# Designing an antibody against a Streptomyces SsgA family regulator

The surface this antibody covers joins a patch of strands to a short stretch of helix and the loop that follows it, mixing hydrophobic side chains, exposed backbone and acidic residues. It belongs to an SsgA family regulator of sporulation and cell division from Streptomyces. All structures and outcomes here are computed predictions, untested by experiment.

Target sequence: MPITLEQATGARLLTADEQELAVPATLRYTSADPQSVHFVFPPWISLDGEEVTWRFARVLLEQGMQTPAVLGNVHVRPYGPSRTVVELRAEEGVAAVTFATSVLRRFLVSSLRVGD

Starting antibody Fv: VH: EVQLVESGGGLIQPGGSLRLSCVVSGFTVSDNNMSWIRQAPGKGLEWVSVIYPKGKTRYADSVKGRFTISRDSSQNTLYLQMNSLRAEDTAVYYCARFYSYFDAWGQGTLVTVSS VL: DIQMTQSPSPLSASVGDRVTITCQASQDIHEILNWYQQKPGKAPKLLIHDATTLQAGVPSRFSGSGSGTDFTFTISSLQPEDIATYYCQQYFTLPFTFGGGTKVEIK

The predicted pose of the binder on its target:
């Protein structure tokens, strides 16, 4: 049976008009997909009313928390002294969400206990 | 400039049906997360239902299967079809827009379910 | 479902008083909380979003603070037009839920 870690947290959605909106997010890691992390956002962010899931490399998150890192269309970098921004870049635009770096670190440490 | 106007409330017997309307101006109903919220007389606020821009709907457990949220983009109007009404559905019904918060509300329409 | 508990309810205060209303969530909702004002016979009106951010046009005597499970709404100097019921609301998960309300009266 796969083991799944989920950690609910608050995040900040960066809007085009230089505002930030507090949004809930779920950080998810599963032993069935050990190389990736999944960030899940509420349905009211999307037009289709479905939860929005960003799936990207776990190592990208680890590296991006310390220094800017890119893999494919996902960019991760420090955002001030205590936060990390994750950006998803597509043809139609860029979506960016920031998290407390301490929350991301705790999540990644916990995922090591699940990863086997 | 933003205005939401509910109508269609009234007195109905248990088991009856009503359809509420919410006519919107100042923004496009089908581009926004639209909700119904109700308030029983002398009580607090209860979220009832949402329709998302692409048409997906969600409902509070207390109304699921009895109420249907919908809209008509050509008339810029939100609807709530209420079937199998019960006394506990008695409330003022508000339509509202949501994105992180309910920033626009109508003035409400009263539904009374009584024998 | 996340339960939201408000206190006090009701509340009586004099014009010029500092009024404090608390809201407690049944689980950690971080900053994912809004405050609304509802005057008699009127629809609710958003005052504060994201626990602390004042909506445009809202007087500076209103403020919000807190995170996690414990939140505070404050009117620094109560005015006659502030007679209303105040509601907190979480938007952390569906169903969105409201506090039971705090009715503020002048006395």
């Amino acid at each position: 049976m796969p083991i799944t870690l989920e950690q609910a947290t608050g995040a900040r959605l960066l809007t085009a008009d230089e505002q930030e909106l507090a949004v809930p997010a779920t950080l998810r890691y599963t032993s069935a997909d050990p190389q990736s992390v999944h960030f899940v956002f509420p349905p009211w962010i999307s037009l289709d009313g479905e939860e929005v899931t960003w799936r990207f490399a776990r190592v990208l998150l680890e590296q991006g928390m310390q220094t800017p890192a890119v893999l494919g269309n996902v960019h991760v970098r420090p955002y001030g002294p205590s936060r990390t921004v994750v950006e998803l870049r597509a043809e139609e635009g860029v979506a960016a969400v920031t998290f407390a770096t301490s929350v991301l670190r705790r999540f990644l440490v916990s995922s090591l206990r699940v990863g086997d | 400039e933003v205005q939401l106007v509910e109508s269609g409330g009234g007195l109905i017997q248990p088991g009856g049906s009503l359809r509420l309307s919410c006519v919107v101006s100042g923004f496009t109903v089908s581009d926004n997360n639209m909700s119904w919220i109700r308030q029983a007389p002398g009580k607090g606020l209860e979220w009832v239902s949402v329709i998302y821009p692409k048409g997906k709907t969600r409902y509070a457990d207390s109304v699921k299967g009895r109420f249907t949220i919908s809209r008509d983009s050509s008339q810029n109007t939100l609807y709530l079809q209420m079937n199998s009404l019960r006394a506990e559905d008695t409330a003022v019904y508000y339509c509202a827009r949501f994105y992180s918060y309910f920033d626009a509300w109508g003035q409400g329409t009263l539904v009374t379910v009584s024998s | 479902d996340i339960q939201m508990t408000q206190s006090p309810s009701p509340l009586s205060a004099s014009v010029g008083d500092r009024v404090t209303i608390t809201c407690q969530a049944s689980q950690d909702i971080h900053e994912i909380l809004n405050w609304y004002q509802q005057k008699p016979g009127k629809a609710p009106k958003l005052l504060i979003h994201d626990a602390t951010t004042l909506q445009a046009g809202v007087p500076s005597r209103f403020s919000g603070s807190g995170s996690g499970t414990d939140f505070t709404f404050t009117i620094s100097s109560l005015q006659p037009e502030d007679i209303a019921t105040y509601y907190c609301q979480q938007y952390f998960t569906l169903p969105f839920t409201f506090g039971g309300g705090t009715k503020v009266e002048i006395k």

Antibody residues are marked HC (heavy chain) or LC (light chain) and numbered sequentially along each chain. Unmarked residues belong to the target.

## 1. What happens on changing LC tyrosine 91 to tryptophan?

This round is predicted to weaken binding greatly. LC Tyr91, in CDR-L3, hydrogen bonds to the backbone of target Ala22 and rests against Trp44. With tryptophan, the complex cannot be modelled reliably, perhaps because the bulkier ring cannot reproduce that bond.

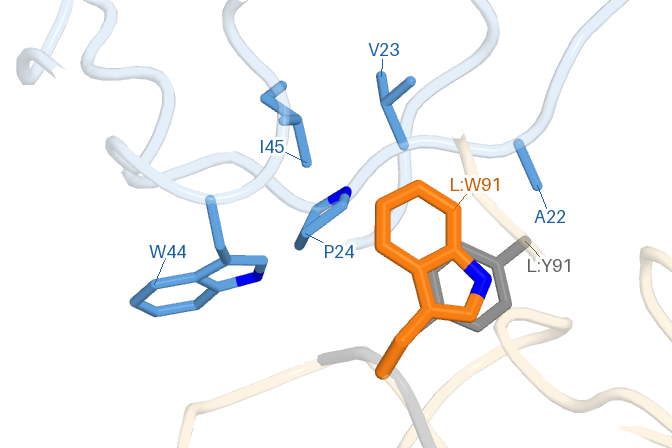
LC tyrosine 91 (gray) to tryptophan (orange), with target residues including Ala22 and Trp44 in blue. The close-ups each come from a single predicted structure, whose polar contacts are dashed; the text counts only contacts that most of the models share.

## 2. How does HC proline 53 to serine fare?

It is a predicted loss. Serine keeps proline's contact with target Leu47 and adds a backbone hydrogen bond to it. However, HC Asn33 and HC Tyr99 leave Trp44 and bond to the backbone of Ser46 and Ile45, respectively. The rigid proline may hold CDR-H2 in a more suitable shape.

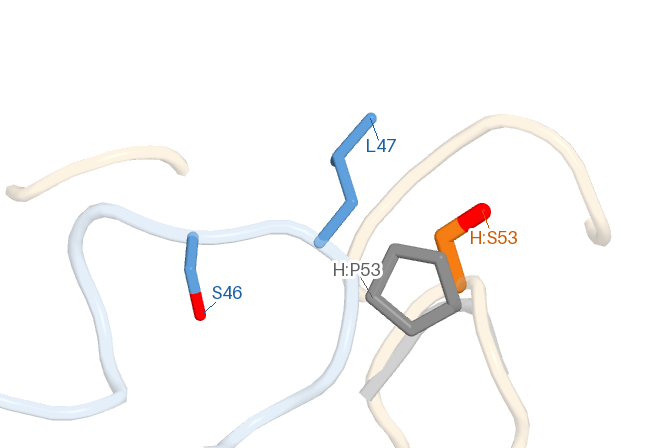
HC proline 53 to serine, beside target Ser46 and Leu47.

## 3. What about HC phenylalanine 98 to aspartate with HC tyrosine 99 to tryptophan?

The pair is predicted to be very harmful. Both original CDR-H3 rings lie against target Trp44, and HC Tyr99 also meets Leu21 and Ile45. The variant has no dependable placement. A charge beside this hydrophobic patch may be costly, but the two effects cannot be separated.

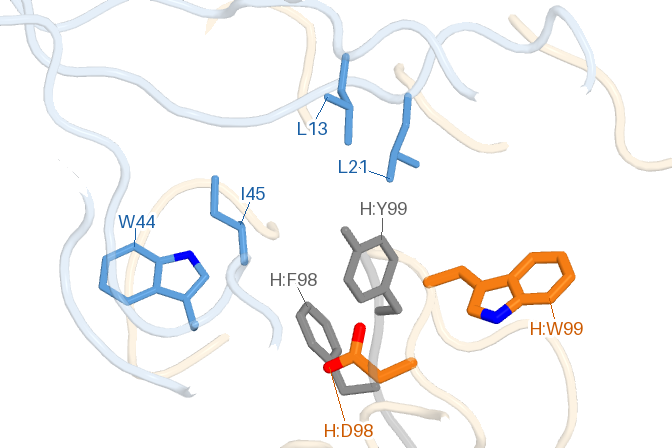
HC phenylalanine 98 to aspartate and HC tyrosine 99 to tryptophan, near target Leu21, Trp44 and Ile45.

## 4. What does LC tyrosine 91 to lysine do?

It is predicted to strengthen binding and gives the best design so far. Lysine keeps the hydrogen bond to the backbone of target Ala22 and now lies against that residue instead of Trp44. HC Asn33 also loses its packing against Trp44. A long hydrogen bond donor seems to matter more here than a ring.

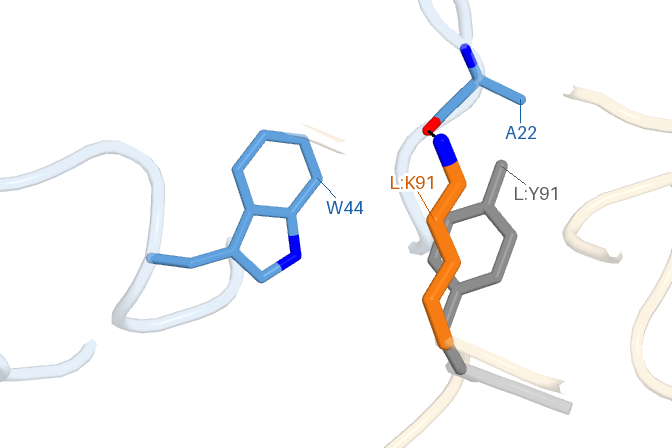
LC tyrosine 91 to lysine, with target Ala22 and Trp44.

## 5. What comes of HC lysine 54 to arginine?

Predicted binding stays about the same, so lysine remains. Both residues touch target Leu47 and Asp48 and bond to Leu47 backbone to backbone. Arginine adds a salt bridge to Asp48, possibly offset by the loss of one between LC Glu31 and target Arg12.

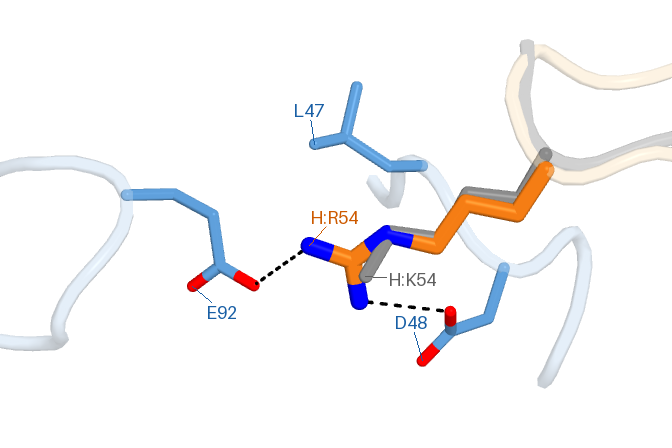
HC lysine 54 to arginine, near target Leu47, Asp48 and Glu92.

## 6. How does HC tyrosine 52 to phenylalanine turn out?

Removing the hydroxyl is predicted to weaken binding. The ring still meets target Pro43 and Gly49, and both it and LC Phe96 gain contact with Trp44. Meanwhile HC Tyr99 loses Trp44 and Ile45, suggesting that the hydroxyl helps set how the antibody sits on the helix.

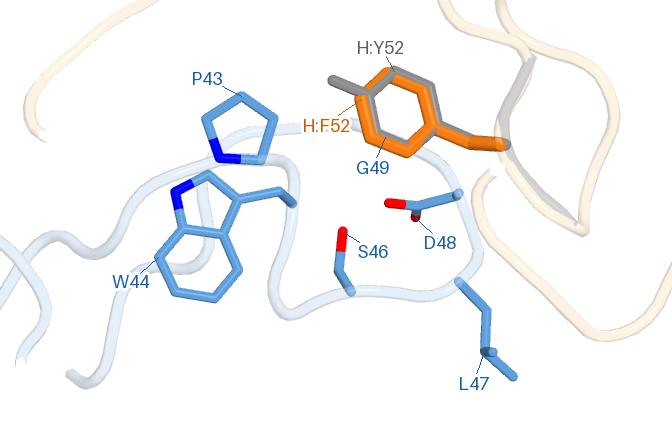
HC tyrosine 52 to phenylalanine, beside target Pro43, Trp44 and Gly49.

## 7. What is the effect of LC phenylalanine 92 to leucine?

The change is predicted to be harmless but brings no advantage, and it is not kept. Leucine covers target Pro24 as phenylalanine does, so this contact does not appear to require an aromatic ring.

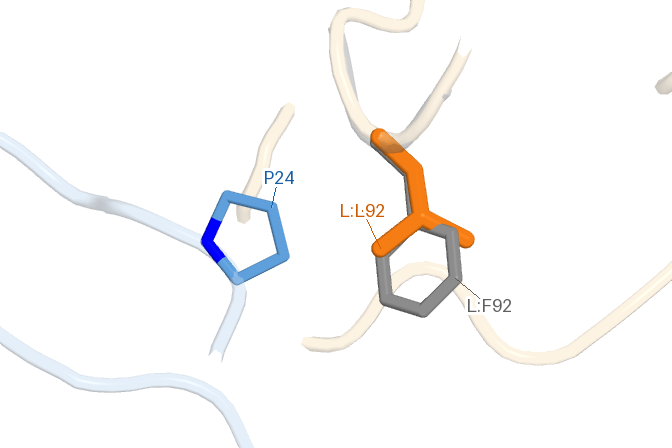
LC phenylalanine 92 to leucine, next to target Pro24.

## 8. What about LC isoleucine 32 to leucine with LC phenylalanine 92 to tyrosine?

Together they bring a predicted gain, and both enter the best design so far. LC Leu32 still spans target Ala22, Val23 and Pro24, and LC Tyr92 still meets Pro24. These unchanged contacts do not explain the result, and neither change can be credited alone.

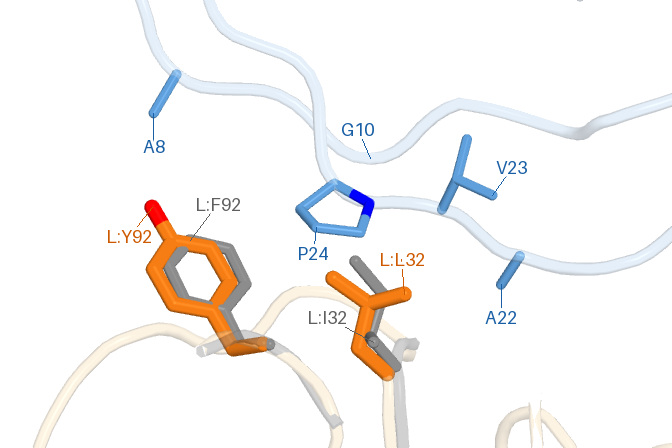
LC isoleucine 32 to leucine and LC phenylalanine 92 to tyrosine, with target Ala22, Val23 and Pro24.

## 9. How does LC leucine 32 to asparagine fare?

Asparagine is predicted to be helpful and is carried forward. It touches the same target residues, while nearby LC His30 gains a hydrogen bond to the backbone of Gly10. LC Asp50 also reaches Leu21, and LC Glu31 leaves Ala22. The polar amide may let CDR-L1 settle better against the strands.

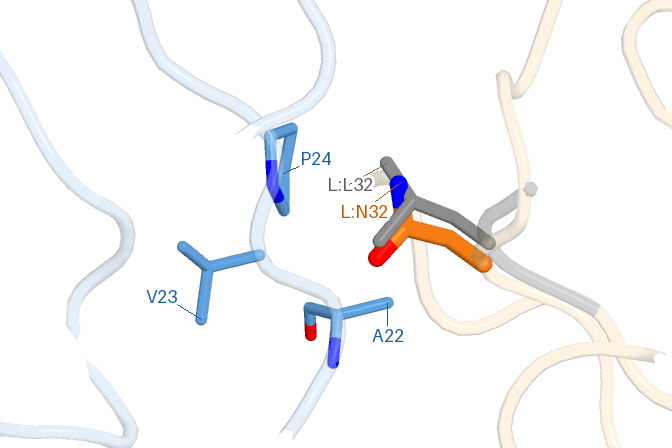
LC leucine 32 to asparagine, along target Ala22, Val23 and Pro24.

## 10. What does LC asparagine 32 to valine do?

Against the best design so far it is a predicted loss, so asparagine stays. Valine misses target Pro24, the bond from LC His30 to Gly10 disappears, and LC Glu31 returns to Ala22. This reversal supports the idea that asparagine helps position its neighbours.

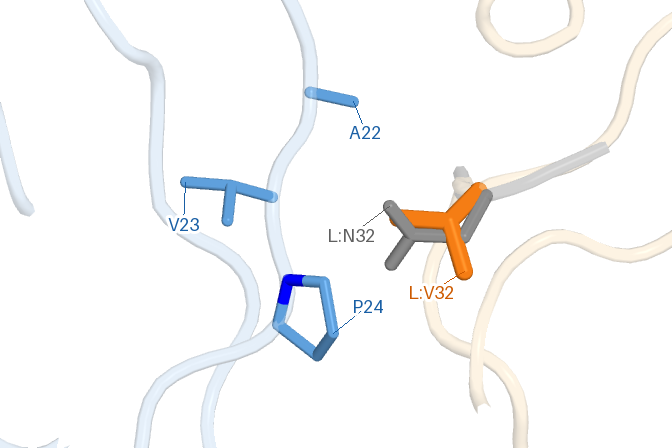
LC asparagine 32 to valine, along target Ala22, Val23 and Pro24.

## 11. What comes of HC asparagine 33 to proline with HC serine 100 to phenylalanine?

The round is predicted to be neutral, and neither change is kept. Phenylalanine extends serine's contacts with target Leu21 and Trp44 to Leu13, Val23 and Ile45. Proline, however, gives up the hydrogen bond to the Trp44 backbone, and HC Tyr99 loses Leu13 and Trp44. These effects may cancel.

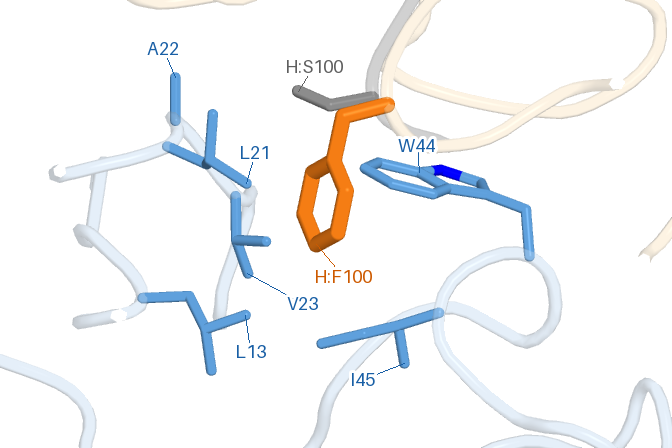
HC serine 100 to phenylalanine, among target Leu13, Leu21, Val23, Trp44 and Ile45.

## 12. How do HC tyrosine 99 to arginine and LC lysine 91 to histidine turn out?

They produce a large predicted loss. HC Tyr99 nestles among target Leu13, Leu21, Trp44 and Ile45, whereas the charged arginine only grazes the leucines. Histidine stays against Ala22 but lacks lysine's hydrogen bond. Either change, or both, could be responsible.

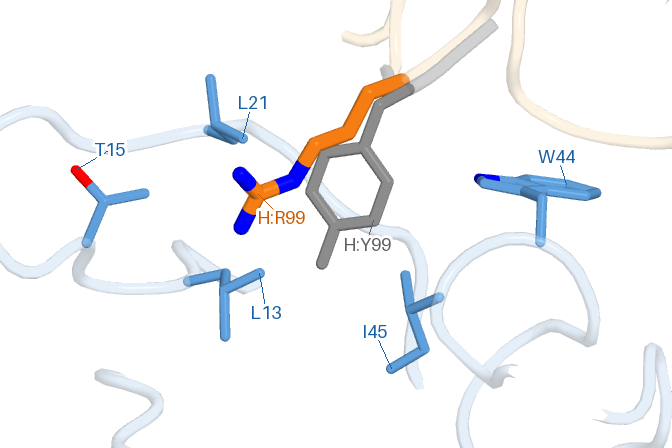
HC tyrosine 99 to arginine, near target Leu13, Leu21, Trp44 and Ile45.

## 13. What happens on changing LC lysine 91 to isoleucine?

Binding is predicted to weaken sharply. Isoleucine's side chain cannot hydrogen bond to target Ala22 and only brushes the surface. LC Asn32 loses Ala22 and Val23, and LC His30 loses its bond to Gly10, although HC Lys56 gains one to Gly49. Lysine therefore seems to anchor the light chain to the strands.

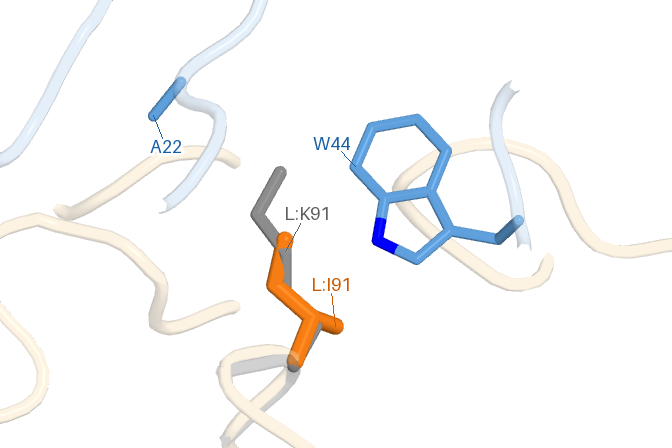
LC lysine 91 to isoleucine, with target Ala22 and Trp44.

## 14. What is the effect of HC tyrosine 52 to glutamate?

It is predicted to be very harmful. Tyrosine lies over target Pro43 and Gly49, while glutamate yields no trustworthy model of the complex. Losing the ring is a likely cause, and repulsion from target Asp48 and Glu50 could add to it.

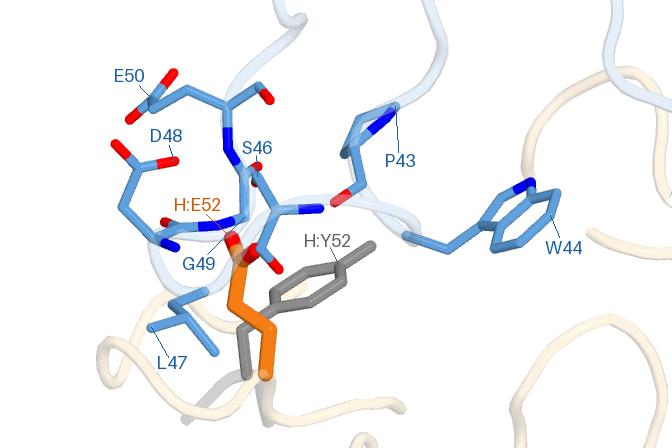
HC tyrosine 52 to glutamate, laid onto the earlier design's pose near target Pro43, Asp48, Gly49 and Glu50.

## 15. What about HC proline 53 to tyrosine with LC asparagine 32 to serine?

A large predicted loss follows. In the best design so far, HC Pro53 meets target Leu47 and LC Asn32 spans Ala22 to Pro24. The variant's placement is too uncertain to show what becomes of these contacts or which change matters more.

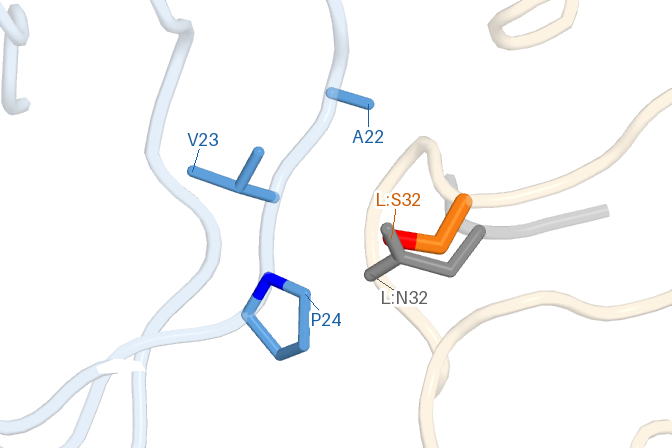
LC asparagine 32 to serine, beside target Ala22, Val23 and Pro24.

## 16. How does LC aspartate 50 to lysine fare?

Reversing this charge is predicted to weaken binding severely. LC Asp50, in CDR-L2, touches target Leu21 and Ala22 and hydrogen bonds to the Ala22 backbone. Lysine is longer and its side chain cannot accept such a bond, which may be why no clear binding arrangement emerges.

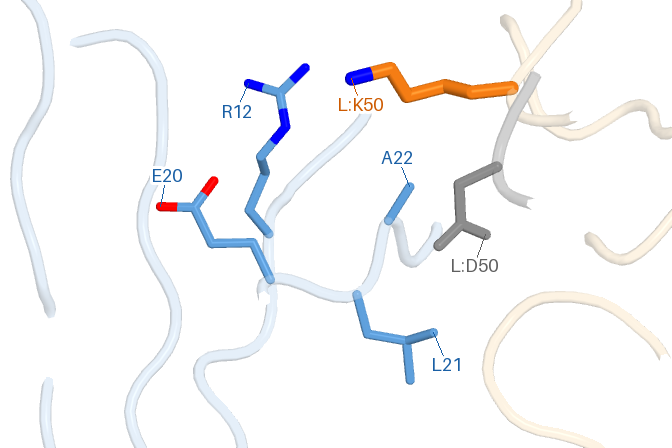
LC aspartate 50 to lysine, near target Arg12, Glu20, Leu21 and Ala22.

## 17. What does HC tyrosine 52 to alanine do?

The predicted loss is large, and tyrosine stays. A methyl group probably cannot cover target Pro43 and Gly49, and the antibody cannot be placed with any certainty. Because alanine is uncharged, the missing ring may account for the glutamate result too.

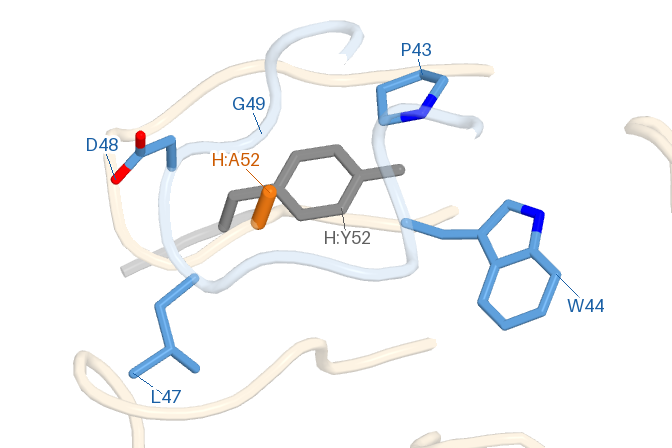
HC tyrosine 52 to alanine, with target Pro43, Trp44 and Gly49.

## Which design is best overall?

The design from round 9 has a confidently modelled interface and is predicted to bind far better than the start. It carries LC isoleucine 32 to asparagine, LC tyrosine 91 to lysine and LC phenylalanine 92 to tyrosine.

Final sequence: VH: EVQLVESGGGLIQPGGSLRLSCVVSGFTVSDNNMSWIRQAPGKGLEWVSVIYPKGKTRYADSVKGRFTISRDSSQNTLYLQMNSLRAEDTAVYYCARFYSYFDAWGQGTLVTVSS VL: DIQMTQSPSPLSASVGDRVTITCQASQDIHENLNWYQQKPGKAPKLLIHDATTLQAGVPSRFSGSGSGTDFTFTISSLQPEDIATYYCQQKYTLPFTFGGGTKVEIK

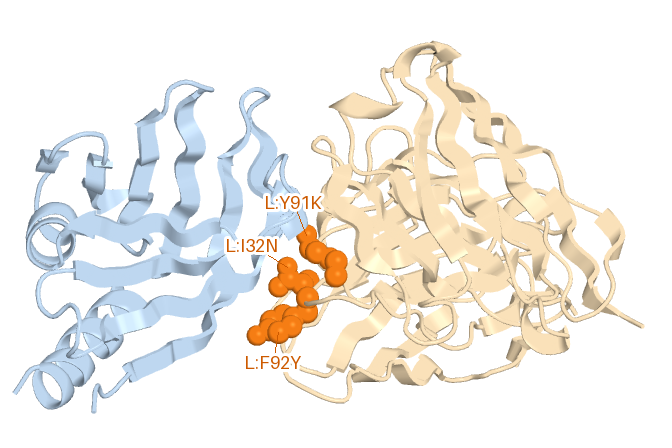
The final complex, with the target pale blue, the antibody pale orange and side chains that differ from the start as orange spheres.

## What does this target want from a binder?

Along the strands, the predictions favor polar side chains, with LC Lys91 and LC Asp50 hydrogen bonding to the backbone of target Ala22. LC Asn32 does better than leucine or valine, possibly by helping LC His30 bond to Gly10. LC position 92 appears more tolerant, covering Pro24 with either a ring or leucine.

Around the helix, they favor keeping the aromatic residues: HC Tyr52 over target Pro43 and Gly49, HC Phe98 against Trp44, and HC Tyr99 in the adjoining hydrophobic patch. At the acidic loop, they favor the rigid HC Pro53 beside Leu47. Lysine and arginine serve about equally at HC position 54, and HC Lys56 pairs with Glu50.

The predictions argue against removing the ring or hydroxyl of HC Tyr52, reversing the charge of LC Asp50, or placing tryptophan or isoleucine at LC position 91. Charges at HC positions 98 and 99 also look risky, though they appear only in paired changes. Extra contacts offer no predicted gain in the rounds where they displace HC Tyr99 from target Trp44.